The target is a GyrI-like domain-containing protein from Nocardia.

Target sequence: MSEPDVVIKSVPAVRVAESSSWAVGFESQAISPVIGPLFSELSDRLEKAGIAIAGPALAWYDRRDDGTVGVHACVPVAVEPAAAPDFSIVELPPLAQVASTVYRGNVNGIGAAWQALTRWVADNGFSTGAPCREVTLEWTPDPNGWVTELQQPLVPK

Starting nanobody, numbered sequentially along the chain: QVQLQESGGGLVQAGGSLRLSCAASGSTLLIQAMDWDRQAPGKQRELVATITRSGRIIYADSVKGRFTISRDNAKNTVYLQMNSLKPEDTAVYYCNAGRFVPRSPPTEYWGQGTQVTVSS

Predicted structure:
């Protein structure tokens, strides 16, 4: 498929437990070694504390002027920040307009999927103004059952 | 670190039933799916049944209607009820769990397996 299947939708606010670091670039080769340990640590701490997850794991990324990328591992939770003082519990803002596409396959192909979404956004007359998000929706033993949603927040040009 | 412990295998006559259990322990919070695979001597490992965190269930065609996968969330345990067993169901049955988070390749965890032998 040369064109991605893109849906424009709104995304509600979500409360997450968050752990953050930075990577030298947006490629999976740069991000995976950073974000994997963030999720491992966050998972261990949440389980030890008995905090249930309230939705699929997600990440958001902010690109910085020096070419580095802020990397934010997020696990949705329902607890109030006061109930979990040892965690960074934050509300990710709602997004009024998001260009959303679903990528099915190995994470090695996610870069091409992001490039296609970025081209779609530009070709359709939008700009980007907020950090993008990745949401892990499904896993099965079949790689075609590995489902990631790519979300690019939009700003009208 | 996730550990998977299978139990419930054994020897059974054709037409009989067995119930396999797989208990997960350790850092199980972000496990997205658990499944049962089997491997007969000289054959490739094949998927038998999957149950995802969302509750979606998938069966191999060869076991549909005879096997039932279920989950007890309180015990972090997945079960495989095997009815109307046939000699061709003879295999080592393995429990598998998959963890999948953004940008990381999925991590799979495997149990050591439990032998199911169906005599004619």
């Amino acid at each position: 498929m040369s064109e991605p299947d893109v849906v424009i939708k709104s995304v509600p606010a979500v409360r997450v437990a968050e752990s953050s670091s930075w990577a030298v670039g947006f490629e999976s080769q740069a991000i995976s070694p950073v974000i994997g340990p963030l999720f491992s640590e966050l998972s261990d701490r949440l389980e030890k504390a008995g905090i249930a997850i309230a939705g699929p794991a997600l990440a958001w990324y902010d690109r910085r002027d020096d070419g580095t990328v802020g990397v934010h591992a997020c696990v949705p939770v329902a607890v109030e920040p006061a109930a979990a003082p040892d965690f960074s519990i934050v509300e990710l803002p709602p997004l009024a307009q998001v260009a959303s596409t679903v990528y099915r396959g190995n994470v090695n192909g996610i870069g091409a999927a992001w490039q296609a979404l970025t081209r779609w956004v530009a070709d359709n007359g939008f700009s980007t103004g907020a950090p993008c998000r990745e949401v892990t929706l499904e896993w099965t033993p079949d790689p075609n059952g590995w489902v990631t949603e790519l979300q690019q927040p939009l700003v009208p040009k | 670190q996730v550990q998977l412990q299978e139990s419930g295998g054994g020897l059974v006559q054709a037409g009989g039933s067995l119930r396999l259990s797989c208990a997960a322990s350790g850092s199980t919070l972000l496990i997205q799916a658990m499944d049962w695979d089997r491997q007969a001597p000289g054959k490739q490992r094949e998927l038998v049944a999957t149950i995802t965190r969302s509750g979606r269930i998938i069966y191999a065609d060869s076991v549909k209607g005879r096997f039932t996968i279920s989950r007890d969330n309180a015990k972090n345990t997945v079960y495989l009820q095997m009815n109307s067993l046939k000699p061709e169901d003879t295999a080592v049955y393995y429990c598998n769990a998959g963890r999948f988070v953004p940008r990381s390749p999925p991590t799979e965890y495997w149990g050591q397996g439990t032998q199911v032998t169906v005599s004619s």

None of these binders was made or assayed, so all structures and binding effects are predictions.

The first candidate carries Phe100Ala in the binder's CDR3, where phenylalanine rests against target Thr136, Trp139 and Trp146. The change is expected to raise affinity and is kept. Alanine retains only the Trp139 contact, which suggests that the large ring costs more to accommodate than it contributes.

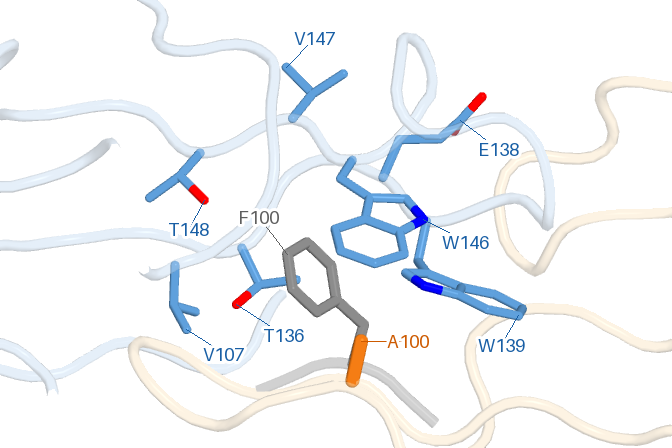
Phe100Ala near target Thr136, Trp139 and Trp146, with the old side chain gray, the new one orange and target residues blue. Dashes in these pictures mark polar contacts in a single prediction; the discussion ignores those that don't recur across predictions.

Gly26Thr replaces a CDR1 glycine that grazes target Glu47. Predicted engagement falls far below that of the best design so far. Threonine meets Glu47, but binder Ser27, Leu29 and Leu30 lose contacts with target Asp44, Leu46 and Phe39, respectively. A side chain here probably displaces the loop.

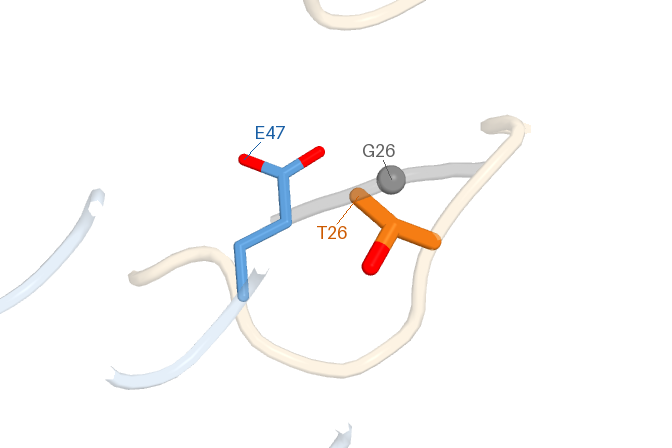
Gly26Thr beside target Glu47, with the old binder overlaid on the new pose.

Ala100Pro alters the binder alanine lying against target Trp139. Its computed effect on binding is unfavorable. Proline adds target Thr136 and contacts form elsewhere, but CDR1 loses its hold on target Asp44, Leu46 and Ile53. The constrained backbone may shift the binder at that loop's expense.

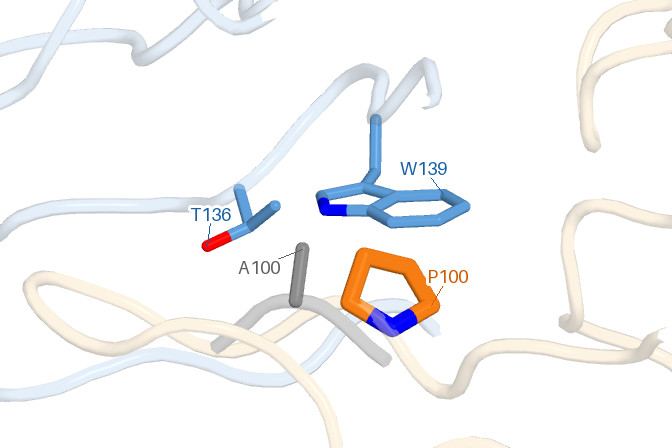
Ala100Pro with target Thr136 and Trp139.

Gly26Glu puts an acid in place of the binder glycine bordering target Glu47. Against the best design so far, this is predicted to give a much poorer binder. Two negative charges now sit together, and the same CDR1 contacts vanish as with threonine, so losing glycine may matter more than the repulsion.

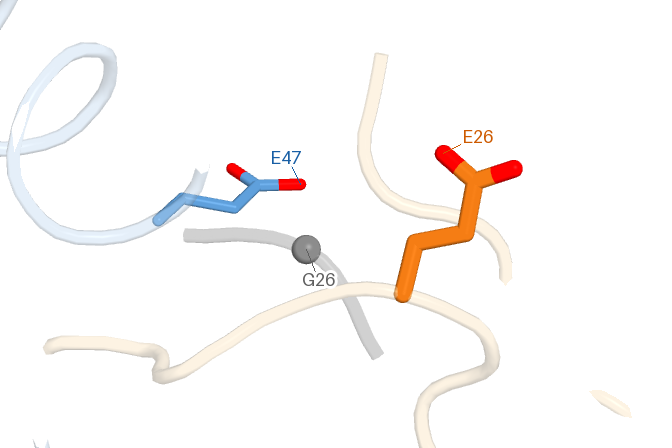
Gly26Glu beside target Glu47, with the old binder overlaid on the new pose.

Pro102Tyr replaces a CDR3 proline nestled among target Phe39, Ala57, Leu58, Ala59 and Thr136. As far as predicted binding goes, the change is strongly detrimental. The complex cannot be placed reliably, leaving the new contacts unknown, but tyrosine is plausibly too large for this mostly nonpolar pocket.

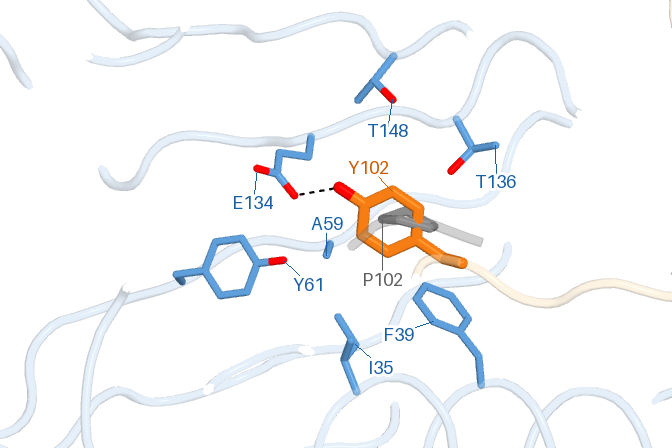
Pro102Tyr among target Phe39, Ala59, Tyr61 and Thr136.

Thr50Arg lengthens a CDR2 residue that only brushes target Pro141. It is expected to lower affinity. Arginine makes glancing contact with target Thr140 and Pro141, while binder Thr52 parts from target Glu138. The added charge apparently finds no partner to offset that loss.

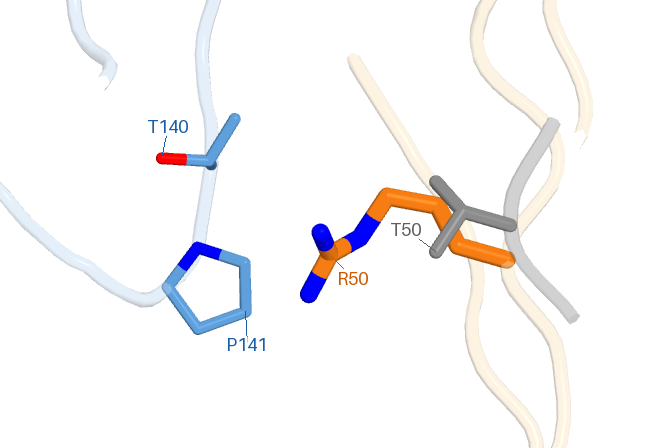
Thr50Arg near target Thr140 and Pro141.

Ser27Asn changes a CDR1 serine that hydrogen-bonds to target Asp44. Modelled engagement improves, and the change joins Phe100Ala. Asparagine hydrogen-bonds to both the backbone and side chain of target Ser43 and lies against Ser43 and Glu47. Its longer amide probably grips this helix better, although binder Leu30 leaves target Phe39.

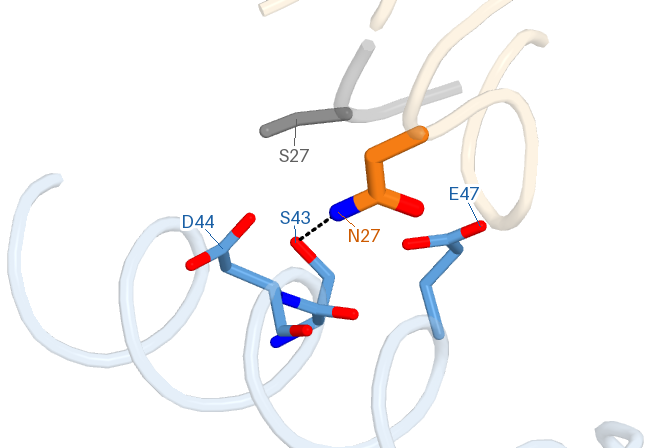
Ser27Asn with target Ser43, Asp44 and Glu47.

Pro102Ile exchanges the binder's pocket proline, which now also touches target Glu134, for a branched hydrophobic residue. The predicted effect is highly unfavorable. Isoleucine reaches target Ile35 but gives up Ala57 and Thr136, and the salt bridge from binder Arg56 to target Glu138 breaks. Hydrophobicity alone seems unable to replace proline's shape.

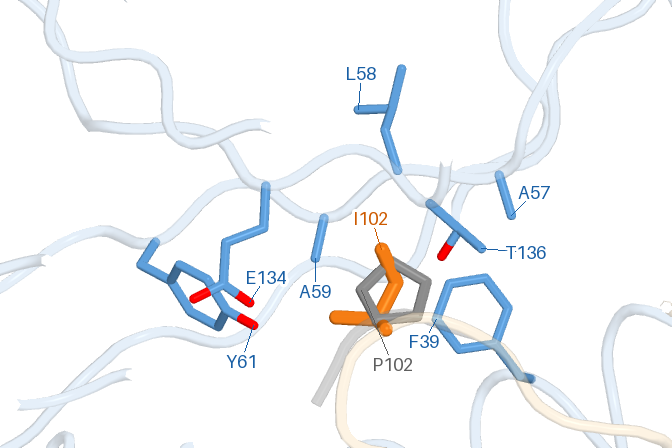
Pro102Ile among target Phe39, Ala57, Ala59 and Glu134.

Leu29Glu replaces a CDR1 leucine seated against target Ser43, Leu46 and Ile53. The candidate is predicted to bind far more poorly than the best design so far. Glutamate keeps only Ile53, and binder Asn27 and Leu30 each lose an interaction with Ser43. A carboxylate is probably costly to bury on this largely hydrophobic patch.

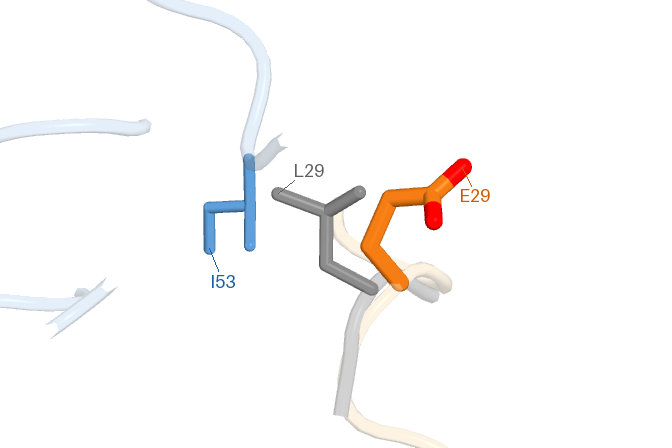
Leu29Glu beside target Ile53, with the old binder overlaid on the new pose.

Arg99Glu reverses the charge of a CDR3 residue that by now just skims target Ser40 and Ser43. For binding, the change is computed to be beneficial, and it is carried forward. Glutamate has no persistent target contact, while binder Asp35 gains target Pro141 and binder Asn27 loses its packing against Ser43. These shifts do not clearly explain the gain.

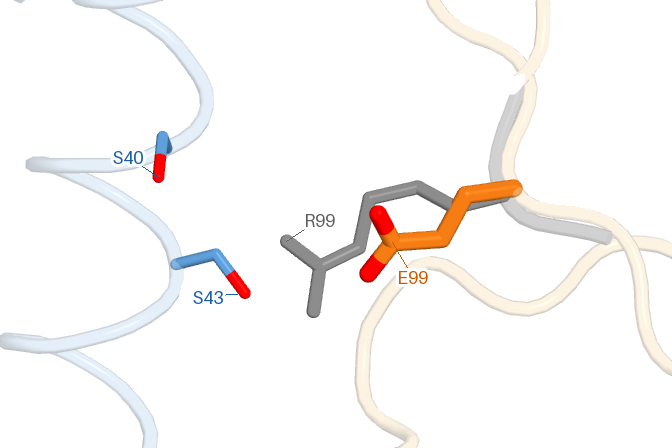
Arg99Glu near target Ser40 and Ser43.

Pro102Arg puts a long, positively charged side chain where the binder's proline meets target Phe39, Ala57, Leu58, Ala59, Glu134 and Thr136. Affinity is expected to drop steeply. No dependable bound arrangement emerges, so the new contacts cannot be read. Arginine may simply be too large for the pocket, despite the acidic Glu134 nearby.

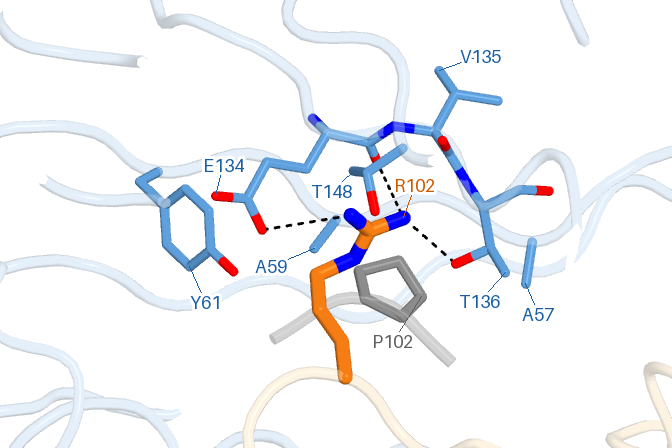
Pro102Arg among target Ala57, Ala59, Glu134 and Thr136.

Ala33Ile enlarges a CDR1 residue that sits against target Trp139. Predicted engagement is sharply reduced relative to the best design so far. Isoleucine still meets the tryptophan, but binder Asp35 and Pro102 lose target Pro141 and Thr136, respectively. The extra bulk may hold the neighboring surfaces apart.

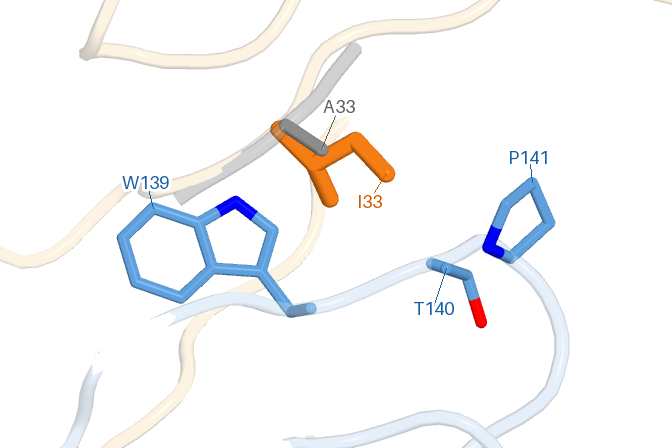
Ala33Ile with target Trp139, Thr140 and Pro141.

Pro102Ile returns, now in a binder carrying Arg99Glu, whose proline occupies the same pocket beside target Phe39. The computed effect on binding is again very unfavorable. Isoleucine picks up target Val135 but, as before, loses Ala57 and Thr136, and binder Arg56 no longer pairs with target Glu138. A new hydrogen bond from binder Thr52 to Glu138 appears insufficient to compensate. The repeated losses suggest that a poor fit in this pocket disturbs CDR2 as well.

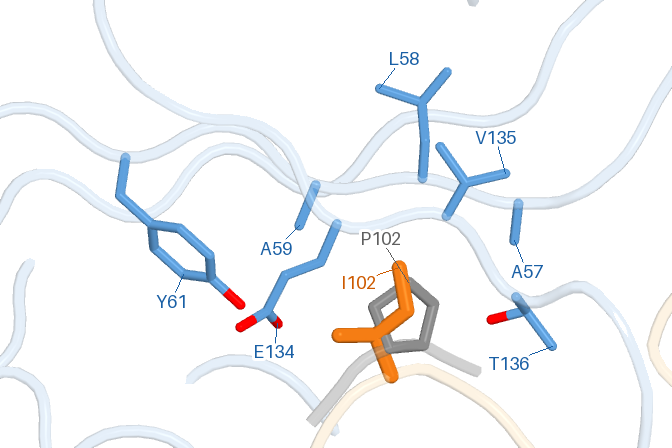
Pro102Ile among target Leu58, Ala59, Glu134 and Val135.

Pro106Leu replaces a CDR3 proline that lies against target Trp139 and Trp146. Compared with the best design so far, it is predicted to leave a much weaker binder. Leucine touches target Gly36 instead of either tryptophan, binder Glu108 also leaves Trp139, and the salt bridge made by binder Arg56 is lost. Proline probably both suits the aromatic surface and holds the loop in the shape needed to reach it.

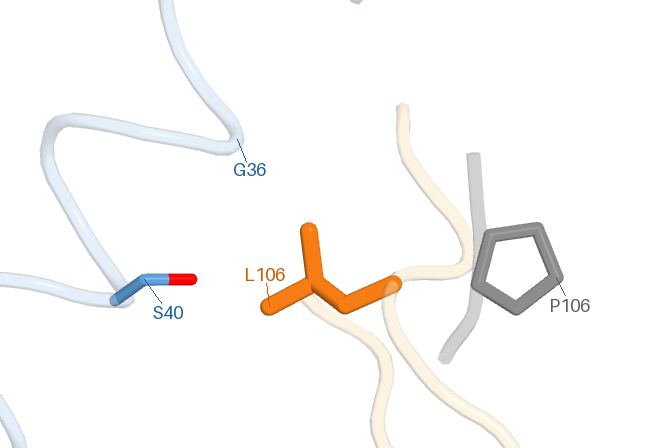
Pro106Leu near target Gly36 and Ser40, with the old binder overlaid on the new pose.

Ser104Tyr adds an aromatic ring where a CDR3 serine lightly touches target Ser32, Ile35, Gly36, Val107 and Trp146. As far as modelled binding goes, the change is roughly neutral, and it is not kept. Tyrosine settles against Ser32 and Gly36, and binder Leu30 regains target Phe39, while binder Gln32 loses target Trp139. These gains and losses may cancel.

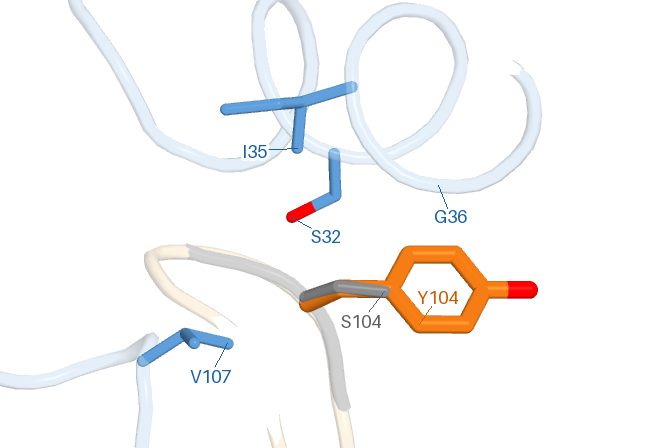
Ser104Tyr with target Ser32, Ile35, Gly36 and Val107.

Arg103Gly removes a CDR3 side chain that forms a salt bridge with target Glu134, hydrogen-bonds to the backbone of target Phe26 and lies along Phe26, Ser28, Ile31 and Ile110. It is expected to leave affinity about the same, and arginine stays. Glycine keeps only the backbone hydrogen bond to target Ser32. The contacts do not explain this tolerance, though the cost of immobilizing arginine and stripping away its water may offset what it contributes.

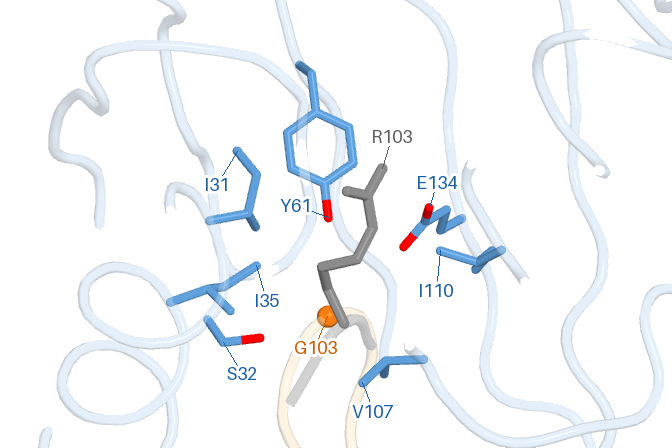
Arg103Gly with target Ile31, Ser32, Ile110 and Glu134.

The best design overall combines Ser27Asn, Arg99Glu and Phe100Ala. It is predicted to bind far better than the starting nanobody, and its interface is modelled with confidence.

Final sequence: QVQLQESGGGLVQAGGSLRLSCAASGNTLLIQAMDWDRQAPGKQRELVATITRSGRIIYADSVKGRFTISRDNAKNTVYLQMNSLKPEDTAVYYCNAGEAVPRSPPTEYWGQGTQVTVSS

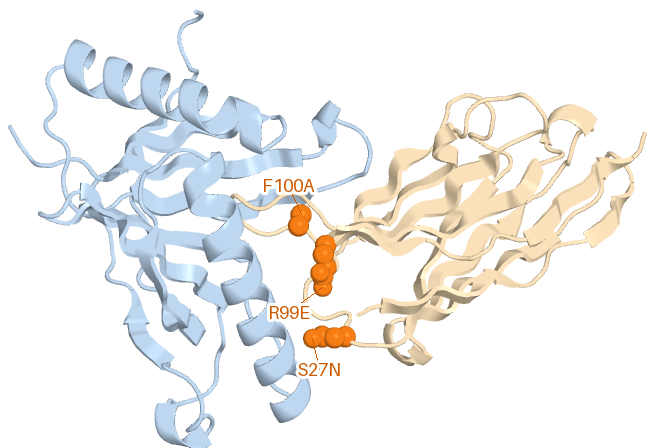
The whole final complex, with the target pale blue, the binder pale orange and the side chains introduced by Ser27Asn, Arg99Glu and Phe100Ala as orange spheres.

The predictions favor a binder that holds three parts of this target. Along the target helix bearing Ser43, Leu46 and Glu47, CDR1 does best with a hydrogen-bonding asparagine at position 27, a nonpolar leucine at 29 and glycine retained at 26. The pocket formed by target Phe39, Ala57, Leu58, Ala59, Glu134 and Thr136 prefers the compact ring of binder Pro102 to tyrosine, isoleucine or arginine. Around target Trp139 and Trp146, the favored binder residues are proline at 106 and small alanines at 33 and 100, with binder Arg56 paired to the neighboring target Glu138.

Glutamate is preferred to arginine at binder position 99 for reasons that remain unclear, while positions 103 and 104 each tolerate the one replacement tried. On the binder, the predictions argue against a side chain at 26, an acid at 29, added bulk at 33, arginine at 50, proline at 100 and replacement of the prolines at 102 and 106.